A phenylalanine in a loop, with a cysteine beside it, marks our site on translation initiation factor 2 subunit beta from a Candidatus Helarchaeota archaeon. The binder is a 115-residue nanobody.

Target: MDDKAYEELLQRAMSKIPKKVFEHSRFKIPTIRLFFEGNKTSILNFKEIADLLNRNPQHIMKFFLRELATRGNYEGNRATFIGRFGQLTLKSLMKRYTDKFVLCQFCHKPETRIIKEGKFLYLQCQACGAKESVKAI

Starting nanobody: QVQLVESGGALVQPGGSLRLSCAASGFTLTSFLQRWYRQAPGKEREWVAGMMPDGSKTSYEDSVKGRFTISRDDARNTVYLQMNSLKPEDTAVYYCNVYKDTNYWGQGTQVTVSS

Every structure and binding change here is a computer prediction, not an experimental observation. Numbering runs sequentially along each chain, without an antibody scheme.

At the start, binder residues L33, M52, K57 and S59 surround that phenylalanine, target F106. Each variant is made from the best design so far, the baseline, and compared with it.

## Positions 50 and 99

Binder G50 grazes target F106, and binder Y99 rests against target Q105. Does changing G to W at position 50 and Y to L at position 99 impair binding?

Result: Yes, predicted binding is badly impaired, and no reliable complex emerges. Tryptophan may crowd the loop, but losing the tyrosine could matter as much.

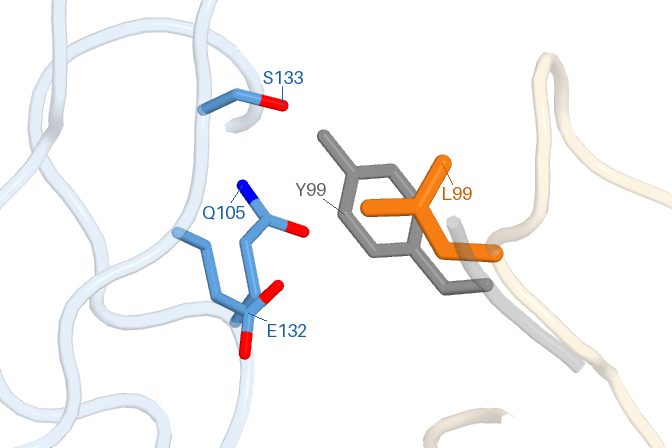
Y to L at position 99, overlaid on the baseline pose near target Q105, E132 and S133, with the old side chain gray, the new orange and the target blue. Only one of the repeated predictions is pictured each time, with dashes for its possible hydrogen bonds; some don't hold up in repeat predictions, and the text doesn't count them.

## Positions 33, 50 and 99

Binder L33, in CDR1, touches target Q105, F106 and E132, overlapping the patch met by binder G50 and Y99. Is L to M at position 33, with G to P at 50 and Y to D at 99, an upgrade?

Result: No, it is a steep predicted downgrade, without a trustworthy pose. Proline may distort its strand, though no mutation can be singled out.

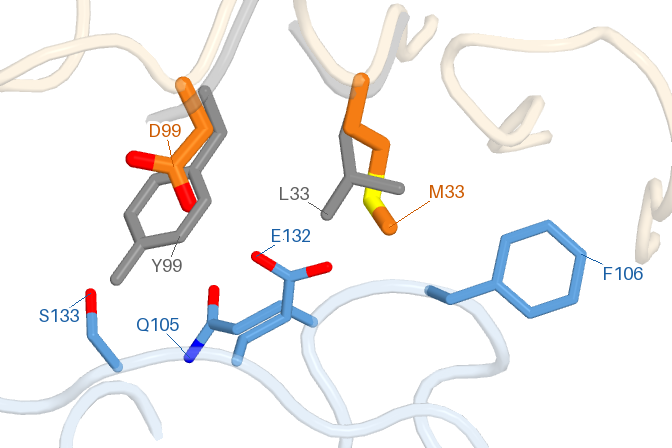
L to M at position 33 and Y to D at 99, overlaid on the baseline pose near target Q105, F106, E132 and S133.

## Position 57

Binder K57, in CDR2, lies against target F106. Does K to R at position 57 reduce affinity?

Result: No, predicted affinity increases. Arginine keeps the ring contact and adds a hydrogen bond to the backbone of target C128, probably because its guanidinium group reaches farther and offers more donors. R57 joins the baseline.

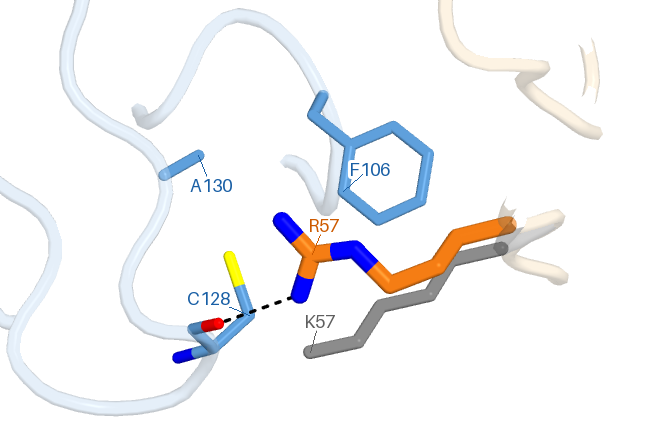
K to R at position 57, with target F106, C128 and A130.

## Positions 33, 52 and 101

Binder L33 and M52 both touch target F106, while binder D101, in CDR3, hydrogen-bonds to target S133. Does binding suffer with L to V at position 33, M to I at 52 and D to Y at 101?

Result: Yes, modelled binding suffers greatly, and the nanobody cannot be placed with confidence. Side chains that branch near the backbone may fit the ring poorly, or the tyrosine may be too large.

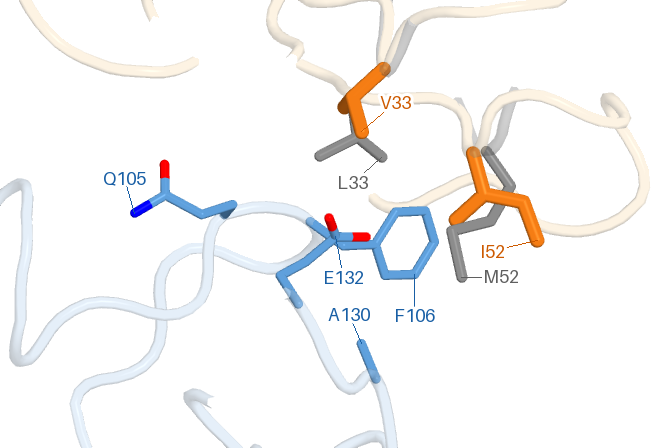
L to V at position 33 and M to I at 52, overlaid on the baseline pose near target Q105, F106, A130 and E132.

## Position 35

Binder R35, in CDR1, hydrogen-bonds to the side chain and backbone of target Q105. Is R to Y at position 35 an upgrade?

Result: No, this mutation alone is a large computed downgrade, leaving no dependable pose. A rigid ring presumably cannot reproduce the bonds of a flexible, positively charged donor.

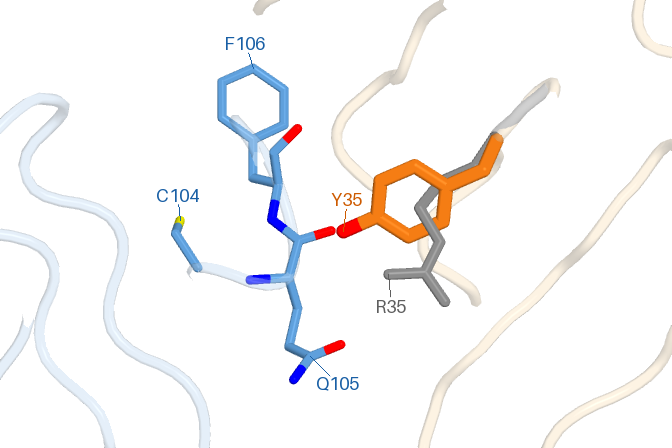
R to Y at position 35, overlaid on the baseline pose near target C104, Q105 and F106.

## Positions 33, 52 and 100

Binder L33 and M52 sit against target F106, whereas binder K100 has no lasting target contact. Does affinity fall with L to I at position 33, M to K at 52 and K to N at 100?

Result: Yes, expected affinity falls sharply, with no convincing complex. Reshaping the nonpolar surface around the ring and adding a charge there may be responsible.

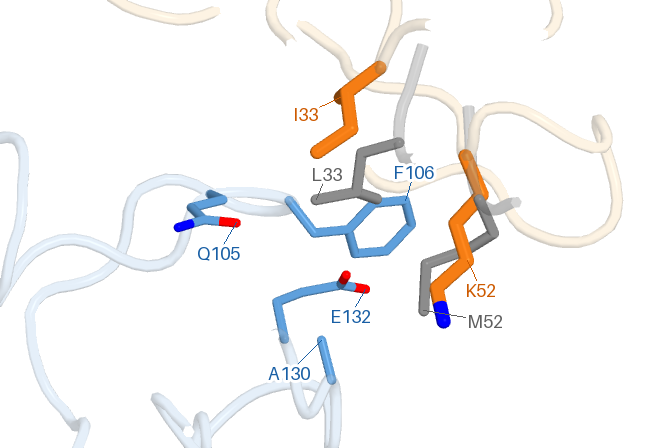
L to I at position 33 and M to K at 52, with target Q105, F106, A130 and E132.

## Position 57 again

Binder R57 touches target F106 and bonds to the backbone of target C128. Does R to L at position 57 impair binding?

Result: Yes, predicted binding is much weaker. Leucine still meets the ring but cannot make the hydrogen bond. Lysine also lacked that bond, so lost length or positive charge may contribute too.

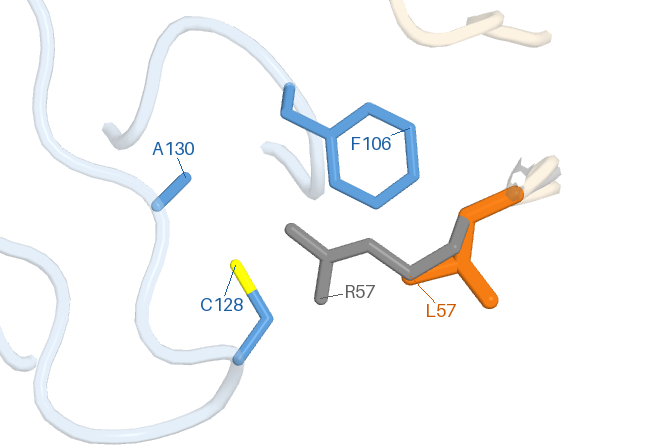
R to L at position 57, with target F106, C128 and A130.

## Positions 101 and 103

Binder D101 bonds to target S133, and binder N103 has no regular partner on the target. Is D to S at position 101, with N to D at 103, an upgrade?

Result: Yes, it is a predicted upgrade, and both mutations enter the baseline. Binder S101 keeps the bond and now touches target K135, while binder Y99 gains a hydrogen bond to the backbone of target S133. The smaller serine may let CDR3 settle closer. Binder D103 makes no persistent contact, but could help indirectly.

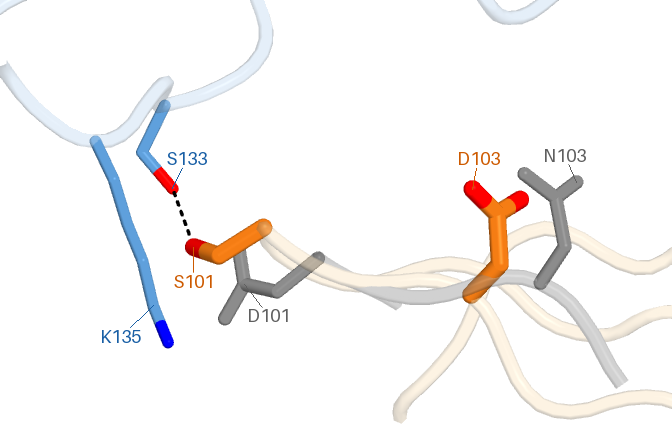
D to S at position 101 and N to D at 103, with target S133 and K135.

## Positions 99 and 102

Binder Y99 now spans target Q105 and S133, and binder T102 brushes target K135. Does Y to A at position 99, with T to I at 102, reduce affinity?

Result: Yes, computed affinity drops steeply. Alanine loses hold of the target, and isoleucine still only brushes it. Binder S101 loses its contacts, and binder R35 its bond to the side chain of target Q105, suggesting that the tyrosine braces its neighbours.

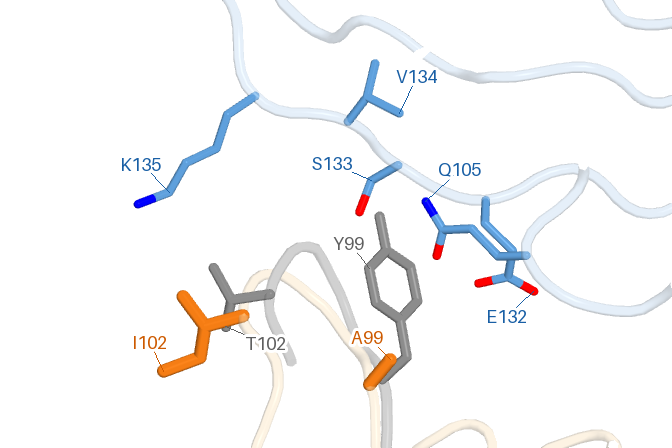
Y to A at position 99 and T to I at 102, with target Q105, S133 and K135.

## Positions 33 and 57

Binder L33 and R57 both contact target F106, with the arginine also bonding to target C128. Is binding impaired by L to K at position 33 and R to D at 57?

Result: Yes, severely in the prediction, which finds no credible pose. Lysine may bury a charge, while aspartate lacks arginine's reach and donors.

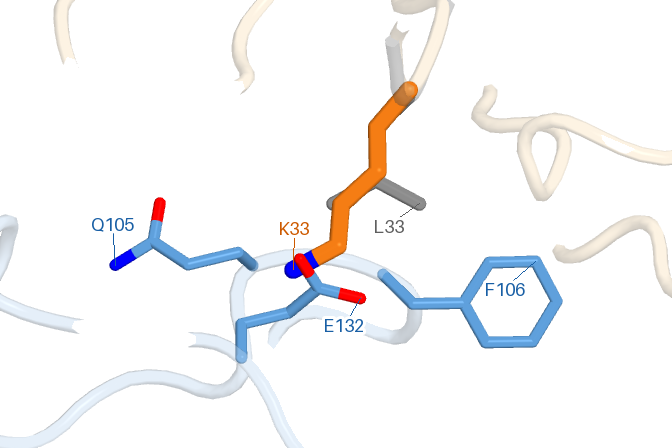
L to K at position 33, overlaid on the baseline pose near target Q105, F106 and E132.

## Position 59

Binder S59, in CDR2, nestles against target F106 and C107 and hydrogen-bonds to the F106 backbone. Is S to F at position 59 an upgrade?

Result: No, it is a major predicted downgrade, with no reliable placement. Phenylalanine removes the hydroxyl and probably cannot fit so close to the target backbone.

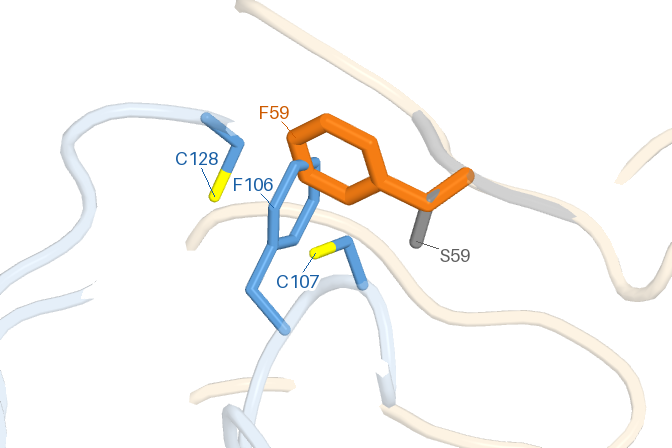
S to F at position 59, overlaid on the baseline pose near target F106, C107 and C128.

## Positions 35, 52 and 58

Binder R35 bonds to target Q105, binder M52 touches target F106 and A130, and binder T58 skims that same phenylalanine. Does affinity decrease with R to L at position 35, M to Y at 52 and T to F at 58?

Result: Yes, modelled affinity decreases greatly, and the pose is uncertain. Leucine cannot replace arginine's hydrogen bonds, and the new rings may crowd CDR2.

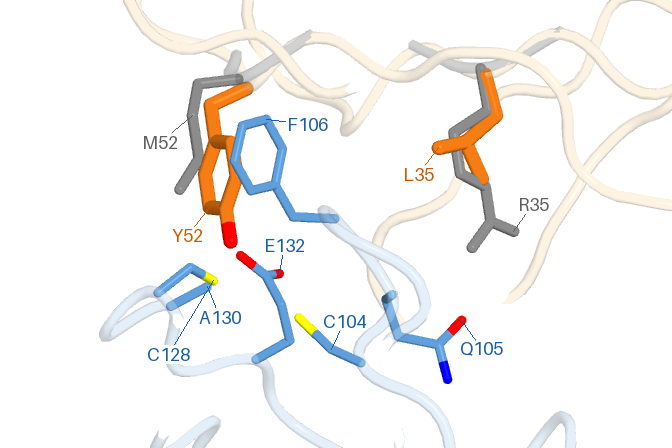
M to Y at position 52 and R to L at 35, overlaid on the baseline pose near target Q105, F106 and A130.

## Positions 50 and 102

Binder G50 and T102 only just reach target F106 and K135, respectively. Does G to A at position 50, with T to S at 102, impair binding?

Result: No, predicted binding is about the same. Alanine rests on the ring and serine hydrogen-bonds to target K135. These contacts do not explain the absence of a gain, and the baseline stays unchanged.

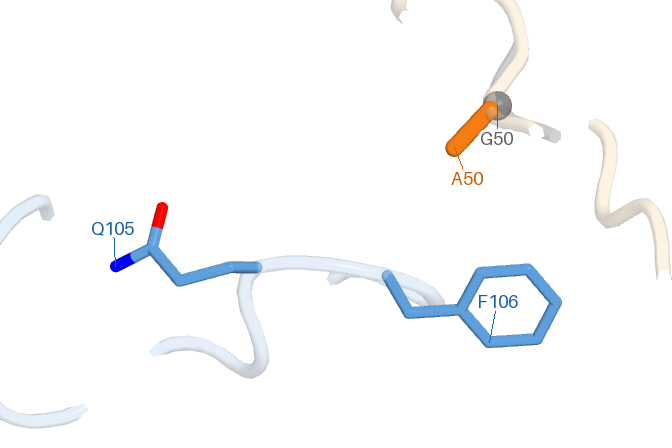
G to A at position 50, with target Q105 and F106.

## Positions 35, 52 and 102

Binder R35 bonds to target Q105, binder M52 meets target F106 and A130, and binder T102 grazes target K135. Is R to K at position 35, with M to P at 52 and T to D at 102, an upgrade?

Result: Yes, it is a computed upgrade, and all three are kept. Lysine retains the bond to the side chain of target Q105, and proline the contact with target F106. Aspartate lies against target K135 and forms salt bridges with it and target K100. That charge pairing plausibly drives the gain, though no variant isolates it.

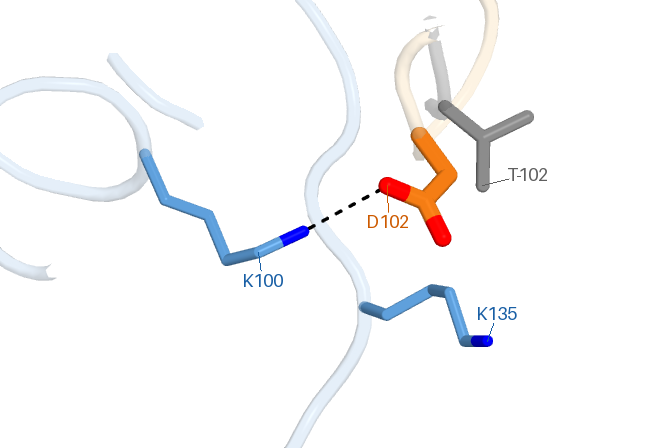
T to D at position 102, with target K100 and K135.

## Positions 99 and 101

Binder Y99 touches target Q105, and both it and binder S101 bond to target S133. The serine also shares a backbone hydrogen bond with target K135. Does Y to T at position 99, with S to T at 101, reduce affinity?

Result: Yes, predicted affinity is far lower, with no dependable complex. Threonine probably cannot span the gap that tyrosine fills, and the extra methyl at 101 may crowd the loop.

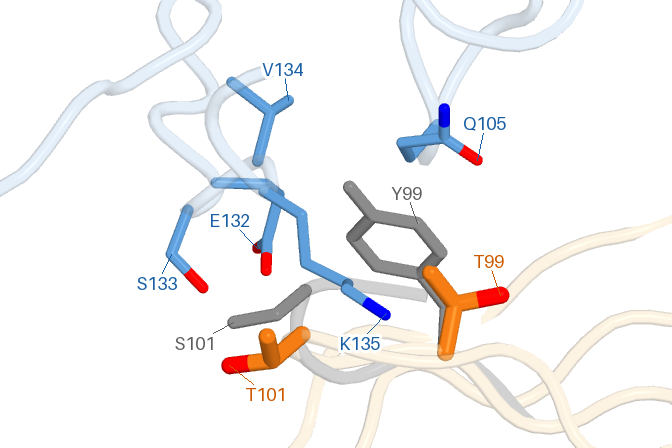
Y to T at position 99 and S to T at 101, overlaid on the baseline pose near target Q105, S133 and K135.

## What does this target want?

The best design carries K35, P52, R57, S101, D102 and D103, and is predicted to bind far better than the starting nanobody.

Final nanobody: QVQLVESGGALVQPGGSLRLSCAASGFTLTSFLQKWYRQAPGKEREWVAGMPPDGSRTSYEDSVKGRFTISRDDARNTVYLQMNSLKPEDTAVYYCNVYKSDDYWGQGTQVTVSS

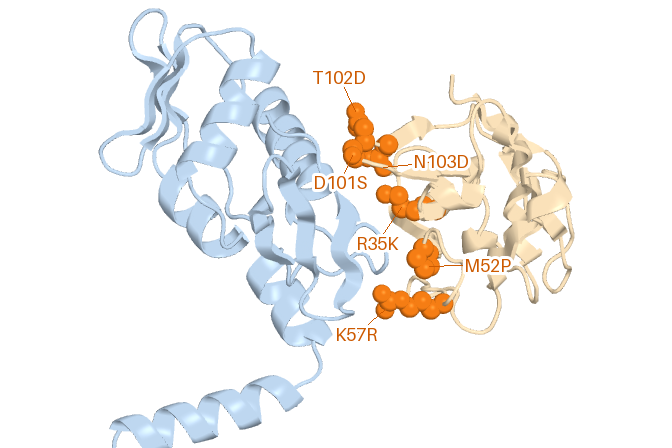
The whole final complex, with the target pale blue, the binder pale orange and the mutated side chains as orange spheres.

Around target F106, the predictions favor close packing from binder L33 and P52, with hydrogen bonds to the target backbone from a long arginine at 57 and a small serine at 59. Position 50 accommodates glycine or alanine. In the framework, binder W47 covers target C107 and H108, and binder E44 meets target K95, though neither is varied.

For target Q105, they favor a flexible, positive donor at binder position 35 and tyrosine at 99, which also reaches target S133. Farther along CDR3, they favor a small polar residue at 101 and an acid at 102 facing target K100 and K135.

The clearest things to avoid are tyrosine at 35, leucine at 57 and phenylalanine at 59, each predicted to be very costly alone. Every variant replacing binder L33 or Y99 also fares far worse, always alongside other mutations, so keeping both is the cautious choice.